The target, a DUF3127 domain-containing protein, poses a mixed chemical problem at this site. Aromatic and aliphatic side chains lie open on its strands, inviting a greasy partner, yet lysines, an arginine and glutamates are set among them. A binder has to cover the first group without leaving the second unanswered. The binder here is a nanobody, and most of its contacts come from its three CDR loops. Every structure below is a computer model, and every outcome comes from comparing predicted interfaces, not from a measurement.

Target sequence: MDLLLNMSYELTGTVKVIFDEQTFASGFNKREFVVTSEADKFPQDVKFECLKDKVDLVSKLNKGDKVKVSFDINGREWNEKYYVNLVAWRIEGAAAGGAADDEPPPYDPADEILDEEPPF

Starting nanobody: DVQLVESGGGLVQAGGSLGLSCAASGTDIRNYNAGWYRQAPGKQREMVATSFILGIIEYADSAKGRFTISRDNAKNTVYLQMNSLKPEDTAVYYCNYAIIPPGDGEISYWGQGTQVTVSS

Residues are numbered sequentially along each chain as shown. On the target, F24, F28, L51 and W78 form the greasy part of the site, with K30, E32, K52, R76 and E77 around them. In the starting model, the binder's CDR2 residues F52, I53 and I56 cover F28, L51 and K52, L54 reaches N74 and V87, and E58 forms a salt bridge with K52. CDR3 brings I99, P101 and I107 to W78, I100 to F24 and F28, and E106 to the A25-S26 loop. Each variant below is built on the parent, meaning the best design so far.

## Variant 1: position 31

Scored the N31->Q variant; predicted inconsequential. The parent is unchanged. In CDR1, the binder's N31 only grazes target residues R76 and E77. Q31 lies more firmly against both, and its side chain hydrogen-bonds to the backbone of E77. The two side chains are alike in polarity and lack of charge, which may be why the extra contact brings no predicted benefit.

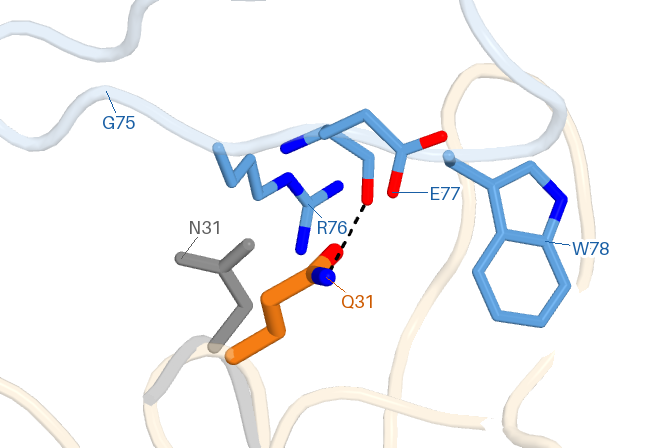
Close-up of N31->Q beside target residues G75, R76, E77 and W78, with the old side chain gray, the new one orange and the target blue. In every panel, a dashed line is a polar contact in that particular model; a bond that most other predictions lack is treated as absent in the text.

## Variant 2: positions 33 and 53

The N33->H + I53->S variant is predicted to keep the affinity of the parent, which stays in place. In CDR1, H33 lies against the target's F28 just as N33 did. In CDR2, I53 touches F28 and L51, whereas S53 has no lasting contact, and nearby L54 loses V87. Serine is small and polar, so it probably serves this greasy patch poorly; the pair alone cannot show whether the histidine offsets that.

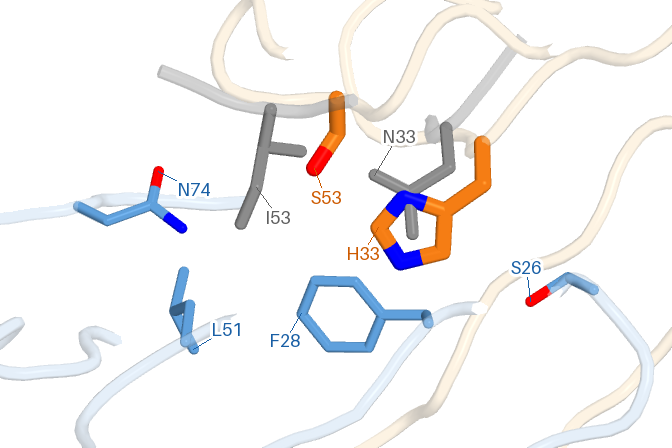
Close-up of N33->H and I53->S near target residues S26, F28, L51 and N74.

## Variant 3: position 100

The I100->W variant is thought to leave this binder far less able to bind the target, by prediction, and the parent is kept. In CDR3, I100 rests against the target's F24 and F28, while its backbone hydrogen-bonds to R76. The model cannot place W100 dependably, so its contacts cannot be read. Tryptophan is much larger than isoleucine, and a lack of room is the likely reason.

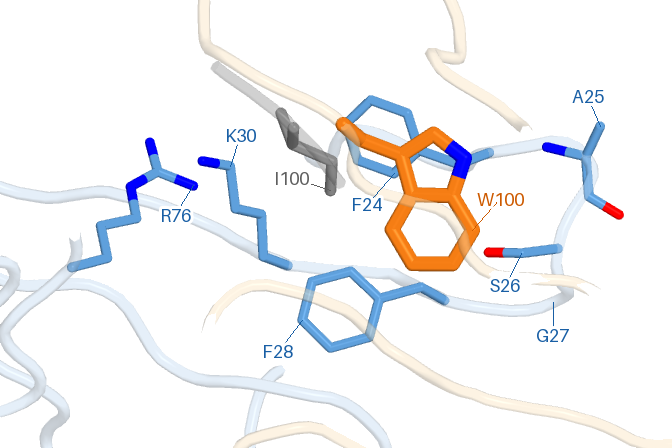
Close-up of I100->W, laid onto the earlier design's pose, with target residues F24, A25, S26, G27, F28, K30 and R76.

## Variant 4: position 33

Scored the N33->H variant; predicted beneficial. It becomes the new parent. This is the CDR1 swap from variant 2, now with I53 left in place. Asparagine and histidine both lie against the target's F28, so the contact list does not separate them. Histidine's aromatic ring may simply be a better partner for a phenylalanine. That the gain appears only without I53->S suggests the serine was a cost.

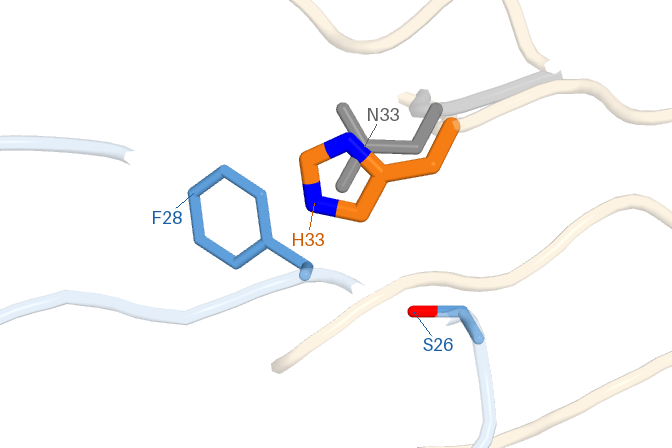
Close-up of N33->H near target residues S26 and F28.

## Variant 5: positions 33 and 58

The H33->I + E58->W variant is predicted to lose affinity for the target, and the parent stays. I33 still touches the target's F28. In CDR2, E58 gives up its salt bridge with K52, and W58 finds no steady contact in its place. The whole pose shifts, bringing the binder's M47 against S26. Losing a charge that answers a lysine is a plausible cost, but the swaps came together and the share of each is unknown.

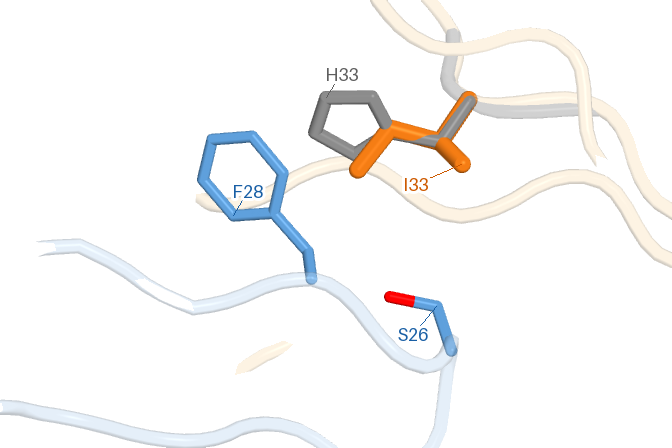
Close-up of H33->I near target residues S26 and F28, with the old binder laid onto the new pose.

## Variant 6: positions 54 and 100

The L54->V + I100->R variant is thought to leave this binder far less able to bind the target, again by prediction. The parent is retained. L54 in CDR2 had touched N74 and V87 on the target, and I100 in CDR3 had covered F24 and F28. Neither replacement is placed reliably. A charged arginine is an unlikely match for two phenylalanines, though the contribution of L54->V cannot be separated out.

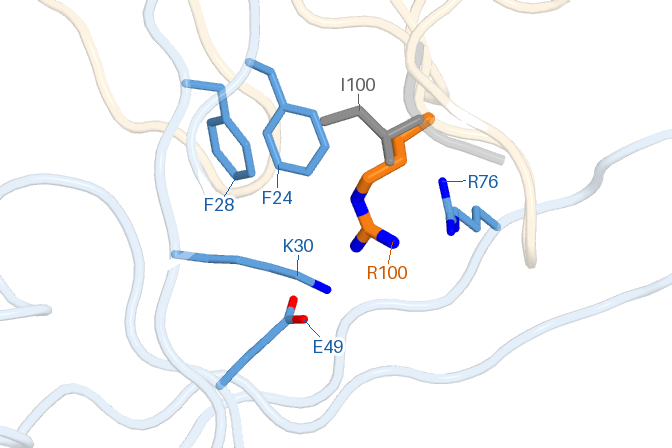
Close-up of I100->R near target residues F24, F28, K30, E49 and R76.

## Variant 7: positions 28 and 105

Scored the D28->T + G105->T variant; predicted beneficial. It is the new parent. Neither position, one in CDR1 and one in CDR3, has a steady target contact before or after. The change shows up at D104, next to position 105, which now hydrogen-bonds to the target's Q22, rests against F24 and forms a salt bridge with K30. I53 loses L51. The new charge pairing may explain the gain, but which threonine matters is not settled.

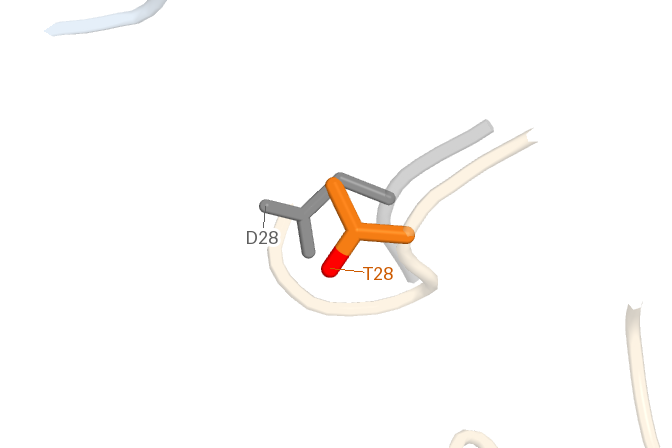
Close-up of D28->T, where no target residue is close enough to be drawn.

## Variant 8: position 30

The R30->K variant is predicted to keep the affinity of the parent, which is unchanged. This CDR1 residue has no steady contact with the target as either arginine or lysine. Both carry a positive charge, so little of the chemistry changes, in keeping with the flat result.

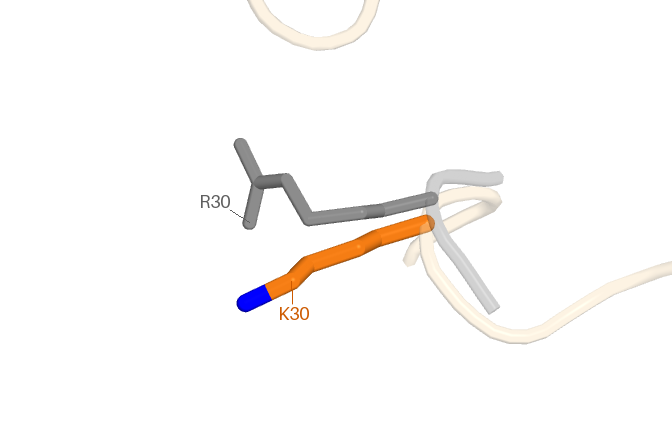
Close-up of R30->K, where no target residue is close enough to be drawn.

## Variant 9: position 31

The N31->D variant is thought to leave this binder better able to bind the target, as predicted, and it becomes the new parent. N31 had only grazed the target's R76 and E77; D31 lies against R76. A negative side chain beside a positive one is a likely reason. It would also fit the neutral glutamine of variant 1, which made more contacts here without a predicted gain.

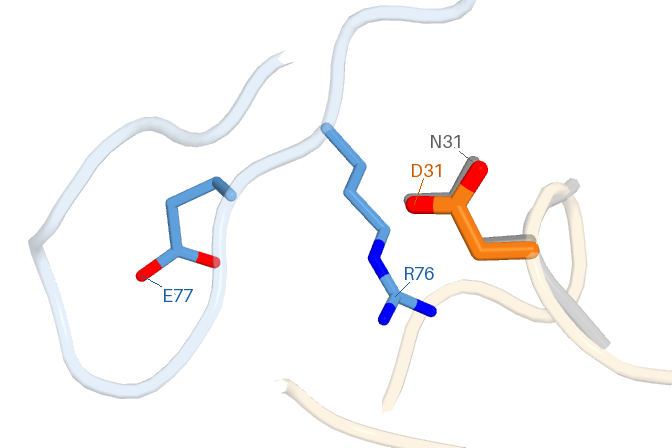
Close-up of N31->D near target residues R76 and E77.

## Variant 10: positions 31 and 33

Scored the D31->N + H33->V variant; predicted strongly detrimental. The parent stays. N31 touches the target's R76 and hydrogen-bonds to the backbone of E77, but the negative charge is gone. V33 still lies against F28, without an aromatic ring. Since N31->D alone was a plain gain, undoing it probably does not account for the whole drop, which points to valine as a further cost.

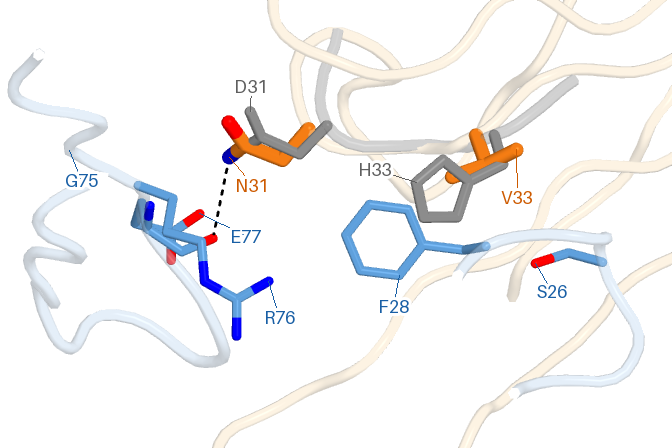
Close-up of D31->N and H33->V near target residues S26, F28, G75, R76 and E77.

## Variant 11: positions 31 and 101

The D31->Q + P101->Y variant is predicted to lose much of its affinity for the target, so the parent is kept. Q31 stays against R76 and hydrogen-bonds to the backbone of E77, but is uncharged. In CDR3, Y101 still meets the target's W78, as P101 did, while neighboring I99 loses it. The larger tyrosine may be displacing I99, though the two swaps were never separated.

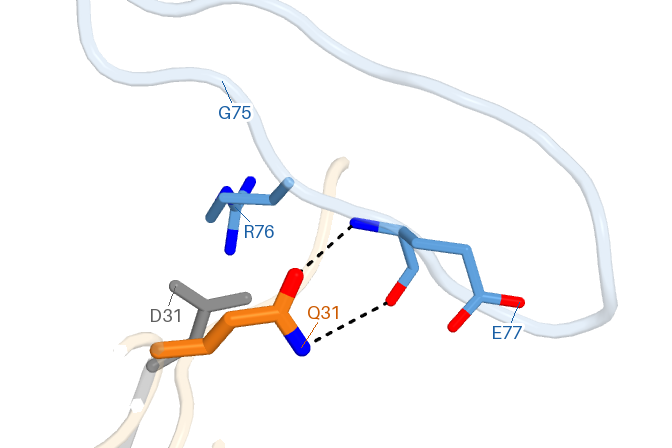
Close-up of D31->Q near target residues G75, R76 and E77.

## Variant 12: position 98

The A98->I variant is thought to leave this binder less able to bind the target, by the same kind of prediction. The parent is unchanged. At the start of CDR3, A98 just brushes the target's S26, and the bulkier I98 presses against it. Meanwhile E106 loses its hydrogen bond to the backbone of A25. The added size probably disturbs that polar contact, a poor exchange for touching a serine.

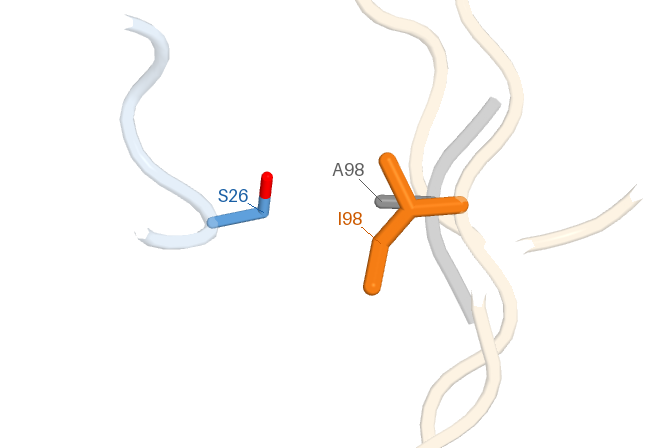
Close-up of A98->I near target residue S26.

## Variant 13: position 99

Scored the I99->W variant; predicted strongly detrimental. The parent remains. In CDR3, I99 lies against the target's W78. An aromatic partner for a tryptophan sounds reasonable, but the model gives W99 no dependable position. The size of the side chain is the likeliest obstacle.

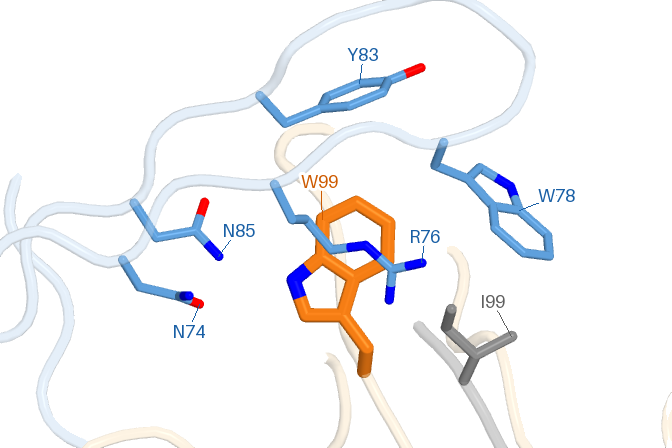
Close-up of I99->W near target residues N74, R76, W78, Y83 and N85.

## Variant 14: position 56

The I56->W variant is predicted to keep the affinity of the parent, which stays as it was. Both side chains, in CDR2, cover the target's L51 and K52, and W56 adds a hydrogen bond to D53. Unlike positions 99 and 100, this one appears to have room for tryptophan, but the extra bond brings no predicted advantage.

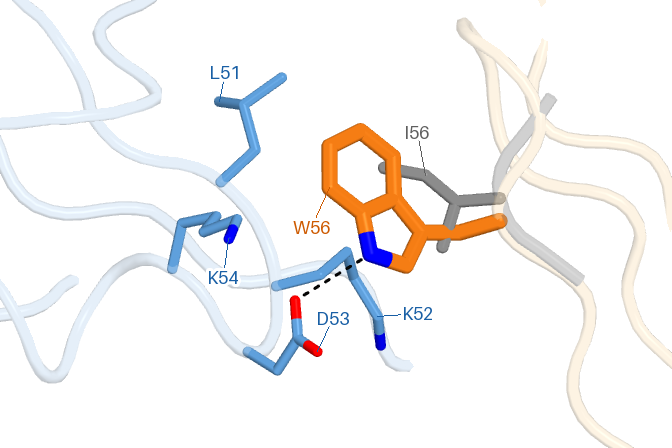
Close-up of I56->W near target residues L51, K52, D53 and K54.

## Variant 15: position 106

The E106->R variant is thought to leave this binder far less able to bind the target, on prediction alone, and the parent is kept. In CDR3, E106 rests against F24 and S26, and its side chain hydrogen-bonds to S26 and to the backbone of A25 and S26. R106 has no reliable placement. Arginine is longer and of opposite charge, so it probably cannot replace that set of bonds.

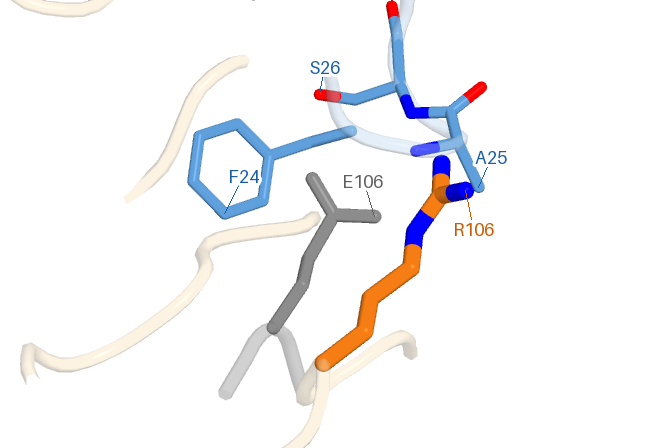
Close-up of E106->R, laid onto the earlier design's pose, with target residues F24, A25 and S26.

## Variant 16: positions 33 and 56

Scored the H33->S + I56->E variant; predicted strongly detrimental. The parent stays. S33 hardly reaches the target's F28. E56 keeps K52 but loses L51, and its negative charge sits near that of D53. A small polar group facing a phenylalanine and a repulsive charge pair are both plausible costs, and nothing here divides the blame.

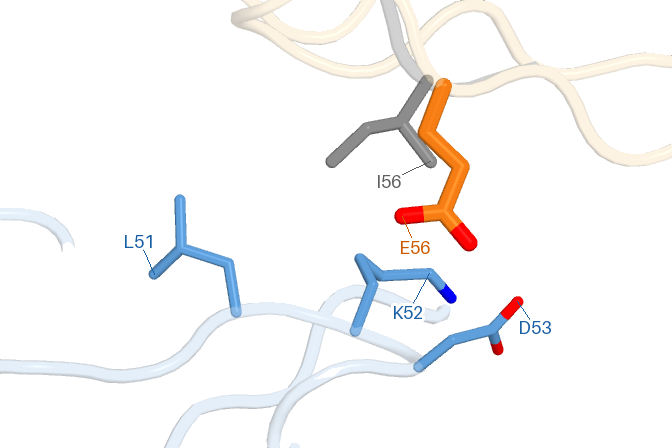
Close-up of I56->E near target residues L51, K52 and D53.

## Variant 17: positions 52 and 53

The F52->Q + I53->Y variant is predicted to lose much of its affinity for the target, and the parent is retained. Q52 still touches F28 and K52 and hydrogen-bonds to the backbone of G27. Y53 reaches F28, N74 and R76, with a hydrogen bond to N74. Elsewhere, the binder's R30 loses its bond to the backbone of G75, and P102 loses W78. The new polar contacts evidently do not compensate, perhaps because F52's aromatic ring is gone.

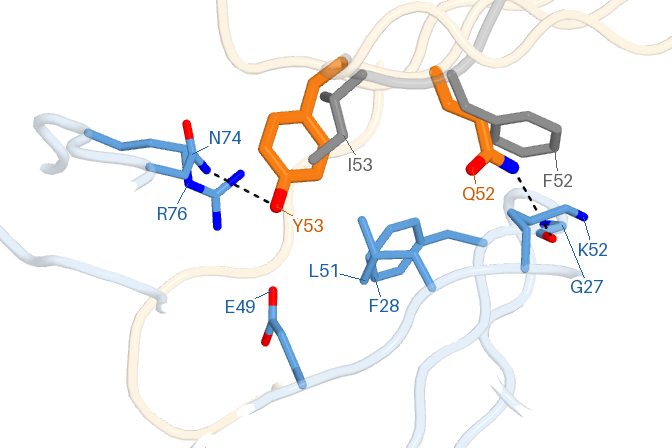
Close-up of F52->Q and I53->Y near target residues G27, F28, E49, L51, K52, N74 and R76.

## Variant 18: position 52

The F52->L variant is thought to leave this binder far less able to bind the target, in prediction, so the parent does not change. L52 is still greasy and touches F28, L51 and K52, but loses G27. The bond from R30 to G75 goes, as does I56's contact with K52, while Y37, I53 and E58 gain contacts. Leucine is smaller than phenylalanine and not aromatic, which likely matters more than the contacts gained.

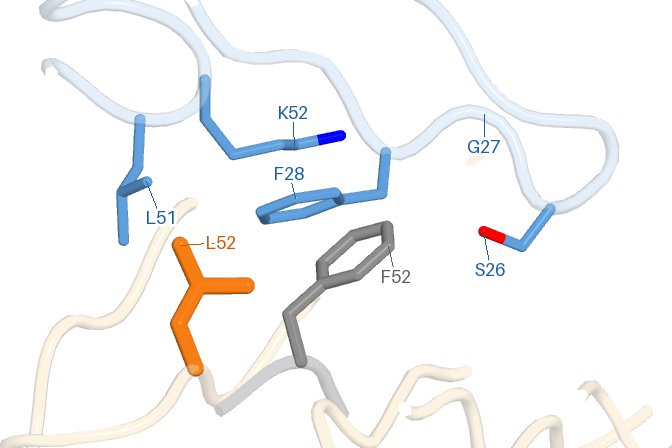
Close-up of F52->L near target residues S26, G27, F28, L51 and K52.

## Variant 19: position 104

Scored the D104->L variant; predicted detrimental. The parent stands. In CDR3, D104 hydrogen-bonds to the target's Q22, rests against F24 and forms a salt bridge with K30, despite lying near the like-charged E32. L104 gives all this up and merely skims W78. Losing the charge that answers K30 is the probable reason.

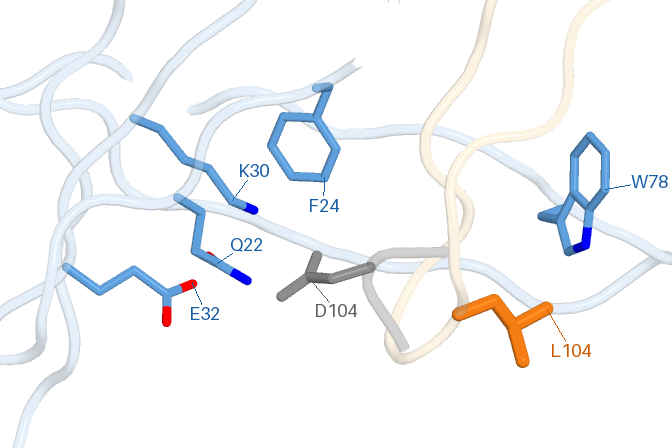
Close-up of D104->L near target residues Q22, F24, K30, E32 and W78.

## The final design

The best design is the parent from variant 9, which carries D28->T, N31->D, N33->H and G105->T. It is predicted to be far better than the starting nanobody, with moderate confidence in its modelled interface.

Final sequence: DVQLVESGGGLVQAGGSLGLSCAASGTTIRDYHAGWYRQAPGKQREMVATSFILGIIEYADSAKGRFTISRDNAKNTVYLQMNSLKPEDTAVYYCNYAIIPPGDTEISYWGQGTQVTVSS

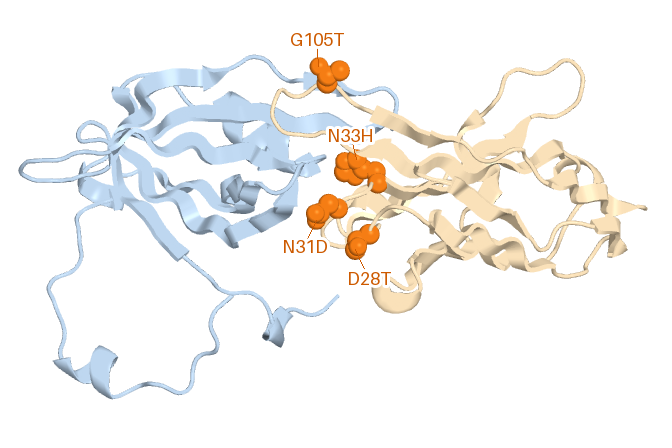
The whole final complex, target pale blue and binder pale orange, with the side chains that differ from the start as orange spheres.

## What this target wants from a binder

The predictions favor a greasy core with charges placed around it. F52 is central: it should stay a phenylalanine against the target's G27, F28 and K52, since leucine alone is predicted to cost a great deal. Position 33 favors histidine over asparagine against F28; isoleucine, valine and serine appeared only in losing pairs. I53 is best left greasy. Position 56 accepts isoleucine or tryptophan over L51 and K52, while glutamate there is suspect, having been tried only alongside another swap.

In CDR3, I99 and I100 should remain isoleucines facing W78 and the F24-F28 pair, because tryptophan is predicted to be badly tolerated at either. Position 98 favors a small side chain.

Charge matters where it meets its opposite. The predictions favor aspartate at 31 beside R76, aspartate at 104 for K30, and glutamate at 106 for the A25-S26 loop. Glutamate at 58, paired with K52, is worth keeping, though its loss was never tested alone. The threonines at 28 and 105 are favored as a pair only.

What to avoid is bulk in the middle of CDR3, a reversed charge at 106, and trading a well-matched side chain for extra hydrogen bonds, which repeatedly brought no predicted gain.